The target is sulfur reduction protein DsrE.

Target sequence: MESDKLKVVFHLDLDDTPTLMLALKFINNLFKDVGQENAEVAVLANAFAVKLFVKDSNTKFKEQLENLHNWGVKFYVCNNALNTHCIDKSAIFEFCEIVPAGITKLIELQKEGYAYVKT

Starting minibinder sequence: SEEERKEELAEFLFEFFVDELENEMAMKGGKDKEANQKIYDRLVNMMEEVYEEFGVDEFFEEDVKKFKEVFEKLQ

In silico complex, binder last:
């Protein structure tokens, strides 16, 4: 049930590969430590990080991101950031949820009990 | 030193790929040797690209030998 799970949101705001890989590594460590069924994990991308979720630009991580989504990880992408970078919503991986403002979603998740981790 | 930084980075990358191999074999391959071979081959190709991108391709040959040993133990 909800109160027994560890809840965490990983906040990405840079479009560089090392930052993404570190977040993915931490998610894997968490799942290995407590079991995937015992954690609720979100990843939120705003600012430059929205570029990491463009289908045609980030093909080498597509499989890993899909696998995490199939394990229940929620990927949130900030629409304001997409507009700033002139990226069409249709260019973003389909498993991502586009939210109007990333900062609002981060606050909402934390109010729901998600710990905040910035990589 | 620059050499120490490269070694630390290569170690991080190696652990990243071992994690992904373990995860994908558990989720997708299981006991299917052909599926596991496809997972392994894809990850080796990605390792080569990523090691070159990060400037640590000098560690690739040694690390891929270790990666193969991990793969064999997981089967």
């Amino acid at each position: 049930m909800e109160s027994d799970k560890l809840k965490v949101v990983f906040h990405l705001d840079l479009d560089d590969t090392p930052t993404l890989m570190l977040a993915l590594k931490f998610i894997n460590n968490l799942f290995k430590d407590v079991g995937q069924e015992n954690a609720e994990v979100a990843v939120l991308a705003n600012a430059f990080a929205v570029k990491l979720f463009v289908k045609d630009s980030n093909t080498k991580f597509k499989e890993q991101l899909e696998n995490l989504h199939n394990w229940g990880v929620k990927f949130y992408v900030c629409n304001n950031a997409l507009n700033t970078h002139c990226i069409d919503k249709s260019a973003i991986f389909e498993f991502c949820e586009i939210v109007p403002a990333g900062i609002t979603k981060l606050i909402e998740l934390q109010k729901e009990g998600y710990a905040y981790v910035k990589t | 030193s620059e050499e120490e930084r490269k070694e630390e980075l290569a170690e991080f990358l190696f652990e990243f790929f071992v994690d992904e191999l373990e995860n994908e074999m558990a989720m997708k391959g299981g006991k299917d040797k052909e599926a596991n071979q496809k997972i392994y081959d894809r990850l080796v190709n990605m390792m080569e690209e990523v090691y070159e991108e990060f400037g640590v391709d000098e560690f690739f040959e040694e690390d891929v030998k270790k990666f193969k040993e991990v793969f064999e133990k997981l089967q």

Every structure and every effect on binding described here comes from computation, not from an experiment.

Problem: Binder Glu24, on the first helix, only grazes target Glu63 and Asn67. What does swapping Glu24 to Ser do?

Solution: Computed binding stays about level, and the starting design is retained. Serine hydrogen-bonds to both target residues, but such bonds may do little more than replace bonds to water.

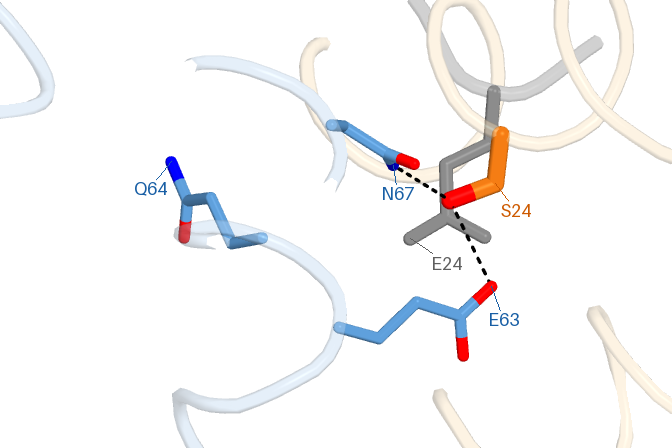
Glu24 to Ser beside target Glu63, Gln64 and Asn67, with the old side chain gray, the new one orange and target residues blue. Throughout, dashed lines are the polar contacts of just the one model drawn; the text counts only contacts that most of the models share.

Problem: Binder Glu49, on the second helix, has no lasting contact with the target. How does Glu49 to Asp fare?

Solution: The prediction is essentially a tie, so glutamate stays. Aspartate keeps the charge and also makes no stable contact, which probably explains why.

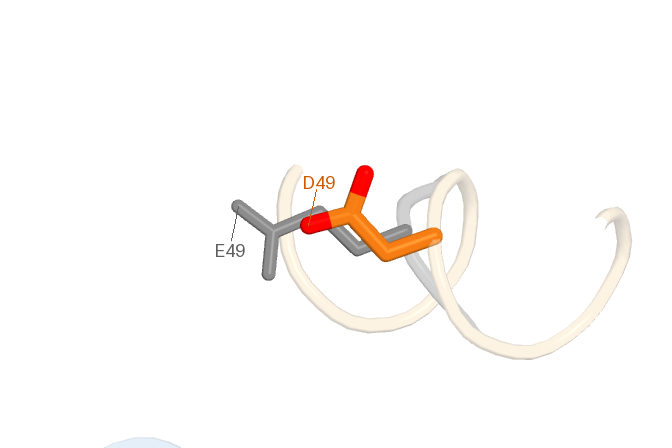
Glu49 to Asp, with no target residue near enough to draw.

Problem: On the first helix, binder Lys28 forms a salt bridge with target Glu63 and a hydrogen bond with target Asn67. What follows from Lys28 to Leu?

Solution: The design comes out ahead in the prediction, and the swap is kept. Leucine gives up both polar links to lie against target Trp71, while binder Glu49 now meets target Lys60. Covering the tryptophan ring with a nonpolar side chain is probably worth more than the lost links.

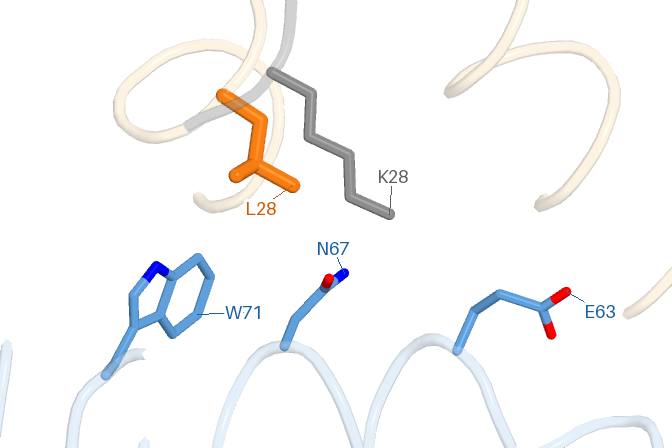
Lys28 to Leu with target Glu63, Asn67 and Trp71.

Problem: Along the binder's first helix, Phe16 rests on target Met21 and Leu24, Asp19 pairs with target Lys32, and Glu22 skims that lysine. What happens with Phe16 to Val, Asp19 to Thr and Glu22 to Trp?

Solution: Computed binding drops sharply, and the swaps are discarded. The model cannot place this binder reliably. Losing a large hydrophobic group and a salt bridge could both hurt, but their effects cannot be separated.

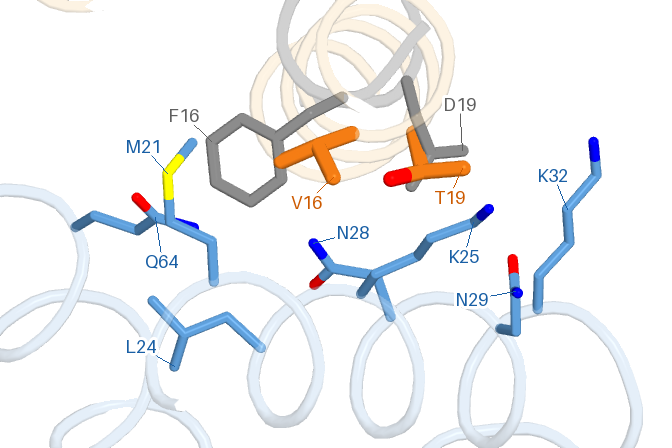
Phe16 to Val and Asp19 to Thr amid target residues including Met21, Leu24, Lys25 and Lys32.

Problem: Binder Glu20, on the first helix, hydrogen-bonds to target Asn28 and Gln64 and leans on the latter. How does Glu20 to Lys compare?

Solution: It is predicted to bind far worse and is dropped, with no dependable bound structure to inspect. Glutamate can accept hydrogen bonds from both target amides, whereas lysine's amine only donates, a plausible cause.

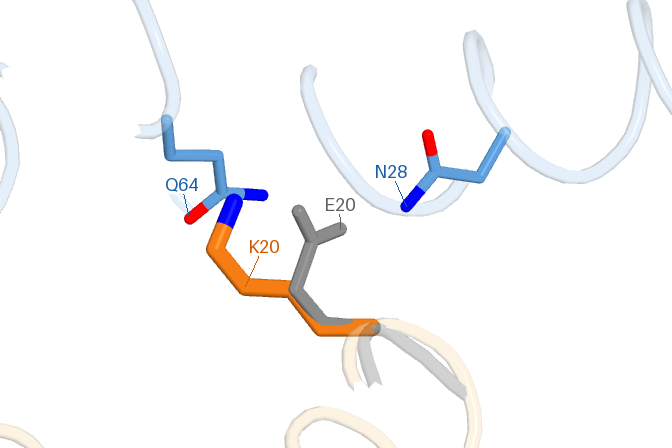
Glu20 to Lys, overlaid on the earlier design's pose, with target Asn28 and Gln64.

Problem: Binder Leu28 sits against target Trp71. What is the effect of Leu28 to Tyr?

Solution: The design underperforms in silico, so leucine stays. Tyrosine still meets target Trp71, and also touches target Asn67 and hydrogen-bonds to its backbone, but binder Phe16 loses target Leu24. The bulkier ring may nudge the helix out of position.

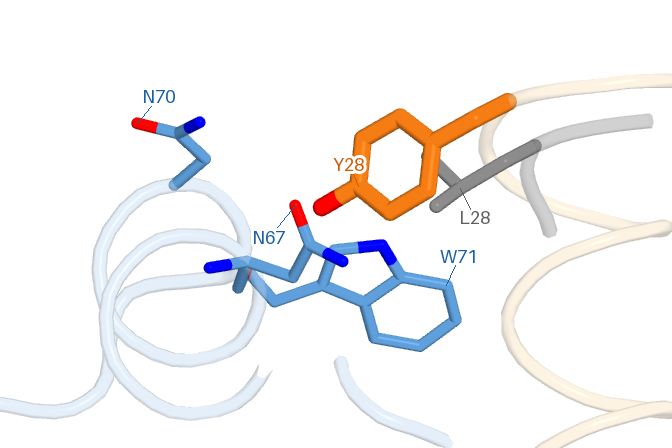
Leu28 to Tyr with target Asn67, Asn70 and Trp71.

Problem: On the binder's second helix, Ala35 makes no stable target contact, and Val50 touches target Met21 and Lys60. What do Ala35 to Lys and Val50 to Ile do together?

Solution: Computed binding goes up, and both are carried forward. Binder Ile50 contacts target Lys60 and Phe61, while binder Lys35 stays off the interface. Isoleucine's extra carbon may fill the hydrophobic patch better, though neither swap is tested alone.

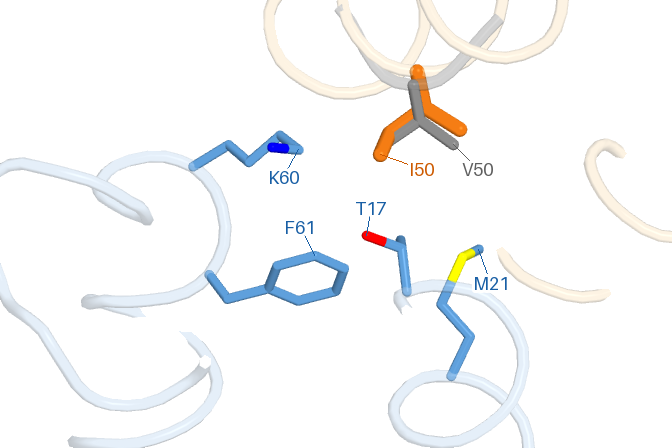
Val50 to Ile with target Thr17, Met21, Lys60 and Phe61.

Problem: Binder Phe16 covers target Met21 and Leu24, binder Leu28 meets target Trp71, and binder Phe54 lies on target Thr17 and Pro18. What comes of Phe16 to Ile, Leu28 to Arg and Phe54 to Leu?

Solution: The design comes out far behind in the prediction and is set aside. Its placement is too uncertain to read contacts from. Three nonpolar contacts change at once, so no single swap can be blamed.

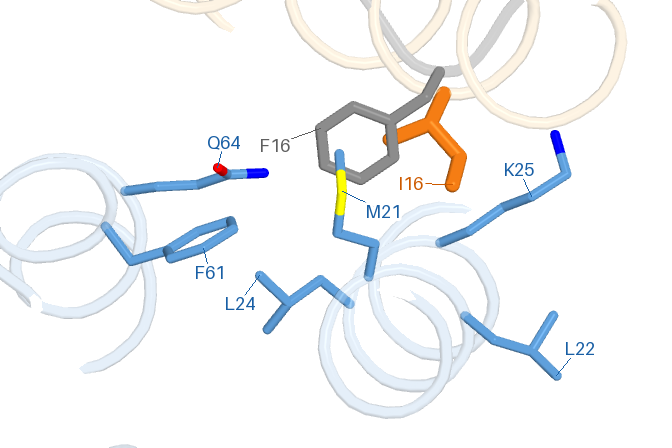
Phe16 to Ile with target Met21, Leu22, Leu24, Lys25, Phe61 and Gln64.

Problem: In the best design so far, binder Phe16 still rests on target Met21 and Leu24. What does Phe16 to Ile do alone?

Solution: It is predicted to bind much more weakly, so phenylalanine stays. Isoleucine touches target Met21 and Lys25 but misses Leu24, and binder Asp19 switches its salt bridge from target Lys32 to Lys25. A shorter, branched side chain apparently cannot replace the ring, consistent with the earlier design carrying valine here.

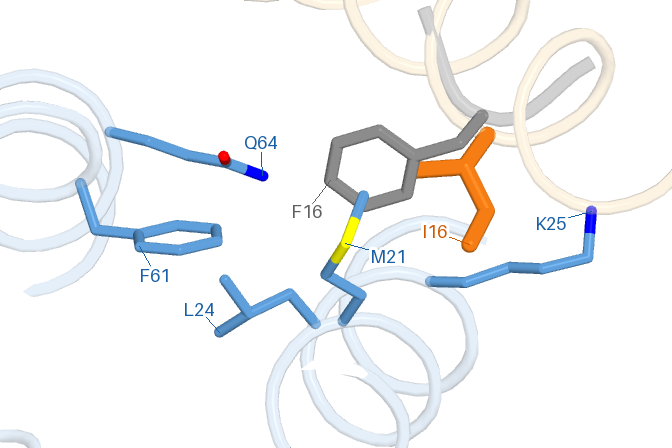
Phe16 to Ile with target Met21, Leu24, Lys25, Phe61 and Gln64.

Problem: Binder Phe54, on the second helix, contacts target Thr17 and Pro18. What does Phe54 to Leu do alone?

Solution: It is predicted to bind much more tightly and becomes the best design so far. Leucine keeps both contacts, while binder Phe12 gains target Met21 and Leu22, and binder Phe17 also reaches that methionine. The smaller side chain may let the first helix settle closer. A helpful swap was thus hidden in the unfavorable triple.

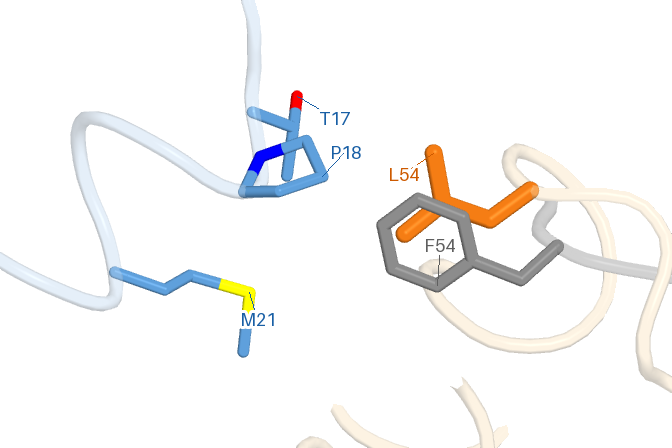
Phe54 to Leu with target Thr17, Pro18 and Met21.

Problem: On the second helix, binder Arg42 lies along target Glu63 in a salt bridge, and binder Glu53 pairs with target Lys60 and hydrogen-bonds to target Thr17. How do Arg42 to Gln and Glu53 to Trp fare?

Solution: Computed binding falls steeply, and neither is kept. No trustworthy complex emerges, but removing two complementary charge pairs is a likely cause.

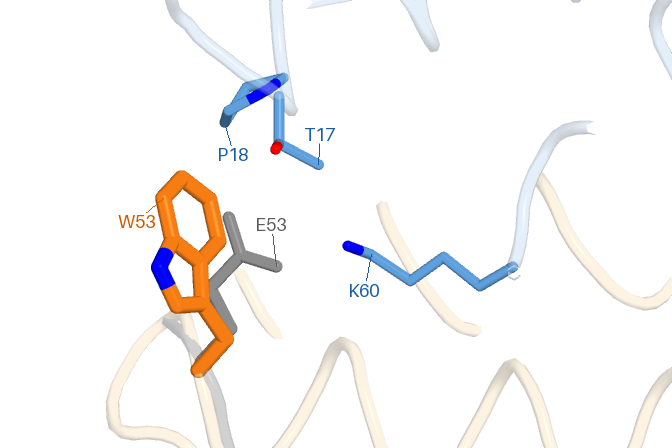
Glu53 to Trp, overlaid on the earlier design's pose, with target Thr17, Pro18 and Lys60.

Problem: Binder Leu13, on the first helix, touches target Met21, while binder Glu8 and Asn45 have no regular target partner. What results from Glu8 to Arg, Leu13 to Ala and Asn45 to Lys?

Solution: This design outperforms the best so far in silico, and all three are kept. Alanine only brushes target Met21, and neither new positive residue engages the target. Binder Phe12 gains target Pro18 and binder Glu53 settles against target Thr17, though binder Phe17 loses target Met21. Less crowding or the altered charge could be responsible.

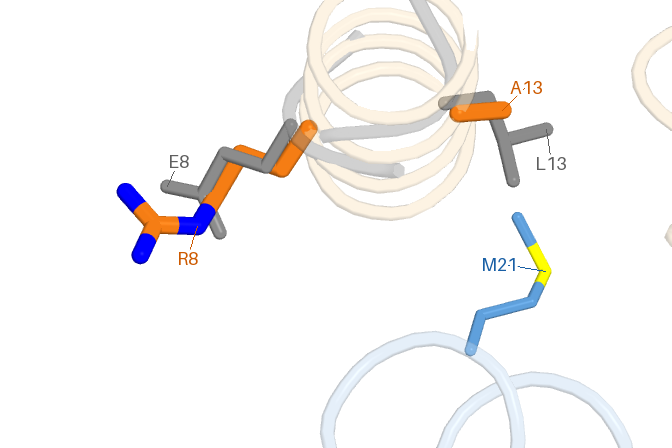
Leu13 to Ala and Glu8 to Arg with target Met21.

Problem: Binder Glu24 grazes target Asn67, and binder Leu28 rests on target Trp71. What about Glu24 to His with Leu28 to Ser?

Solution: The pair underperforms badly in silico and is discarded. Histidine likewise only grazes target Asn67, and serine holds no contact. Uncovering the tryptophan is the likelier cost, although this design does not isolate it.

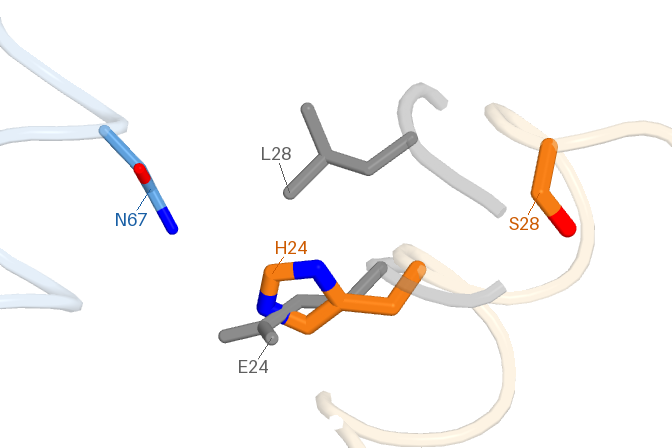
Leu28 to Ser and Glu24 to His with target Asn67, the old binder overlaid on the new pose.

Problem: Binder Phe12 spans target Pro18, Met21 and Leu22; binder Glu49 touches target Lys60; and binder Ile50 meets target Met21, Lys60 and Phe61. What do Phe12 to Ile, Glu49 to Asp and Ile50 to Ser bring?

Solution: Predicted binding is far worse, and the swaps are dropped. The model finds no convincing arrangement. Shrinking two hydrophobic side chains around target Met21 is a plausible cause. Glu49 to Asp was neutral earlier, but that position then had no contact.

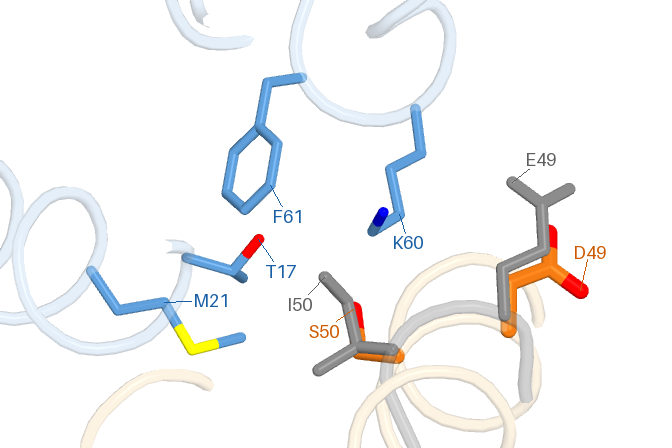
Ile50 to Ser and Glu49 to Asp with target Thr17, Met21, Lys60 and Phe61.

Problem: Binder Glu20 hydrogen-bonds to target Asn28 and Gln64, binder Asn23 skims target Asn28 and Trp71, and binder Arg42 pairs with target Glu63. How do Glu20 to Arg, Asn23 to Leu and Arg42 to His compare?

Solution: They come out behind in the prediction and are not kept. Leucine reaches target Asn28, Phe31, Lys32 and Trp71. However, the new arginine bonds only to target Gln64, and histidine offers target Glu63 a hydrogen bond in place of the salt bridge. These losses, with some lost packing elsewhere, may outweigh the gains.

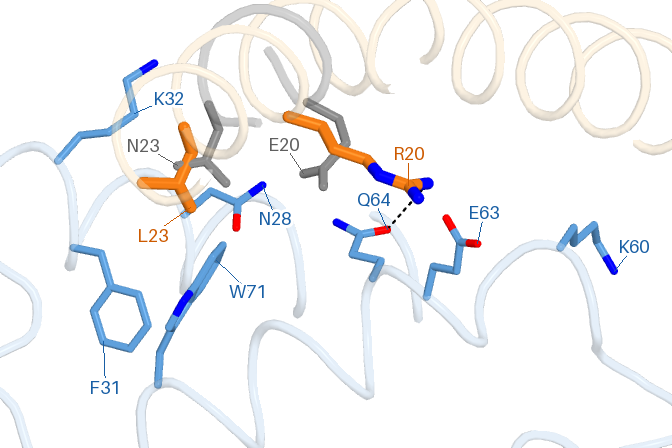
Glu20 to Arg and Asn23 to Leu amid target residues including Asn28, Phe31, Lys32, Gln64 and Trp71.

Problem: Binder Leu28 still lies against target Trp71. What happens with Leu28 to Lys, which restores the starting residue?

Solution: Computed binding goes down by a wide margin, so leucine remains. Lysine recovers its links to target Glu63 and Asn67 but leaves the tryptophan, and binder Glu24 ends up near the like charge of target Glu63. Nonpolar contact again seems more valuable here.

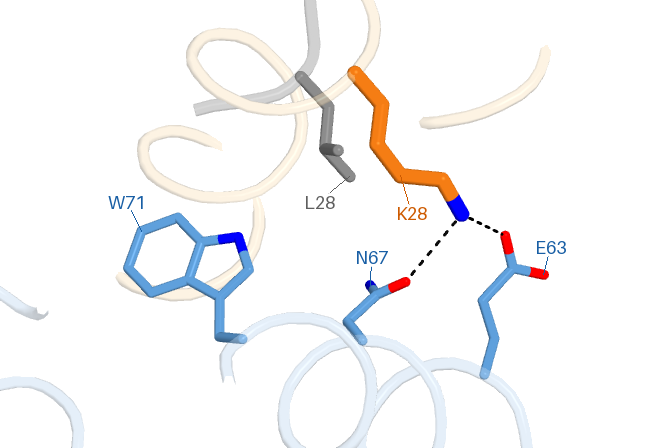
Leu28 to Lys with target Glu63, Asn67 and Trp71.

Problem: Binder Arg42 both leans on target Glu63 and forms a salt bridge with it. What does Arg42 to Tyr do?

Solution: The design is predicted to bind far more weakly, and arginine stays. Tyrosine still touches the glutamate but is uncharged, suggesting that the charge pair is what matters.

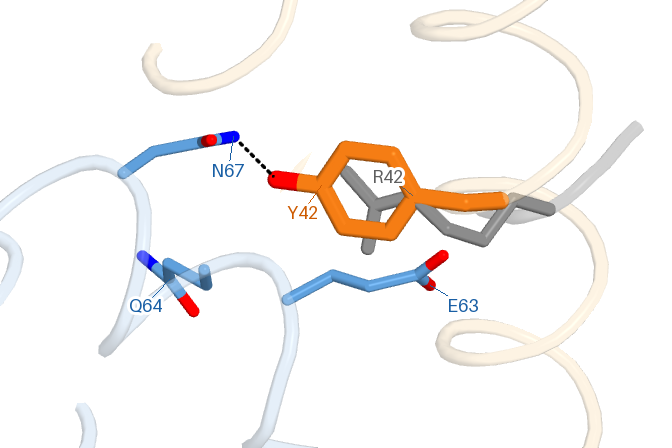
Arg42 to Tyr with target Glu63, Gln64 and Asn67.

Problem: On the first helix, binder Glu15 brushes target Lys25, and binder Asp19 forms a salt bridge with it. What follows from Glu15 to Trp and Asp19 to Ile?

Solution: The design is predicted to bind worse and is set aside. Tryptophan finds no stable partner, and isoleucine merely rests against target Lys25, which probably prefers an acidic neighbor.

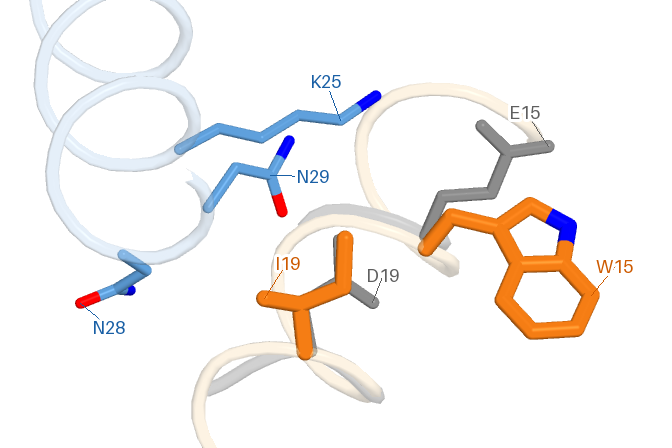
Asp19 to Ile and Glu15 to Trp with target Lys25, Asn28 and Asn29.

The best design overall carries Glu8 to Arg, Leu13 to Ala, Lys28 to Leu, Ala35 to Lys, Asn45 to Lys, Val50 to Ile and Phe54 to Leu. It is predicted to bind far better than the start, with a confidently modelled interface.

Final sequence: SEEERKERLAEFAFEFFVDELENEMAMLGGKDKEKNQKIYDRLVKMMEEIYEELGVDEFFEEDVKKFKEVFEKLQ

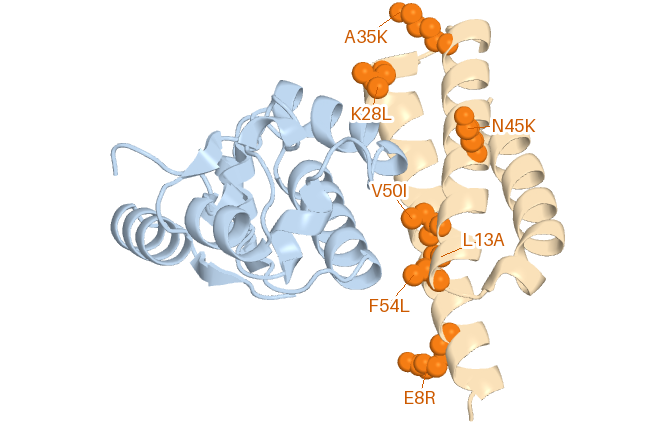
The final complex, with the target pale blue, the binder pale orange and side chains that differ from the start as orange spheres.

The predictions favor a binder that covers target Pro18, Met21, Leu22, Leu24 and Phe61 with nonpolar side chains, here binder Phe12, Phe16, Met46, Ile50 and Leu54. Size matters locally: phenylalanine beats isoleucine at binder position 16, yet leucine beats phenylalanine at 54. Target Trp71 is covered by binder Met27 and Leu28, with leucine the best residue tried at 28.

Around these contacts, the predictions favor complementary polar partners: binder Asp19 for target Lys25, binder Glu20 for target Asn28 and Gln64, binder Arg42 for target Glu63, and binder Glu53 for target Lys60 and Thr17. They argue against a smaller branched residue at binder position 16, a positive charge at 20, a polar or bulky residue at 28, and loss of the charge at 42. Support for binder positions 12, 19, 50 and 53 is less direct, since they change only alongside other swaps, and 27 and 46 are never varied.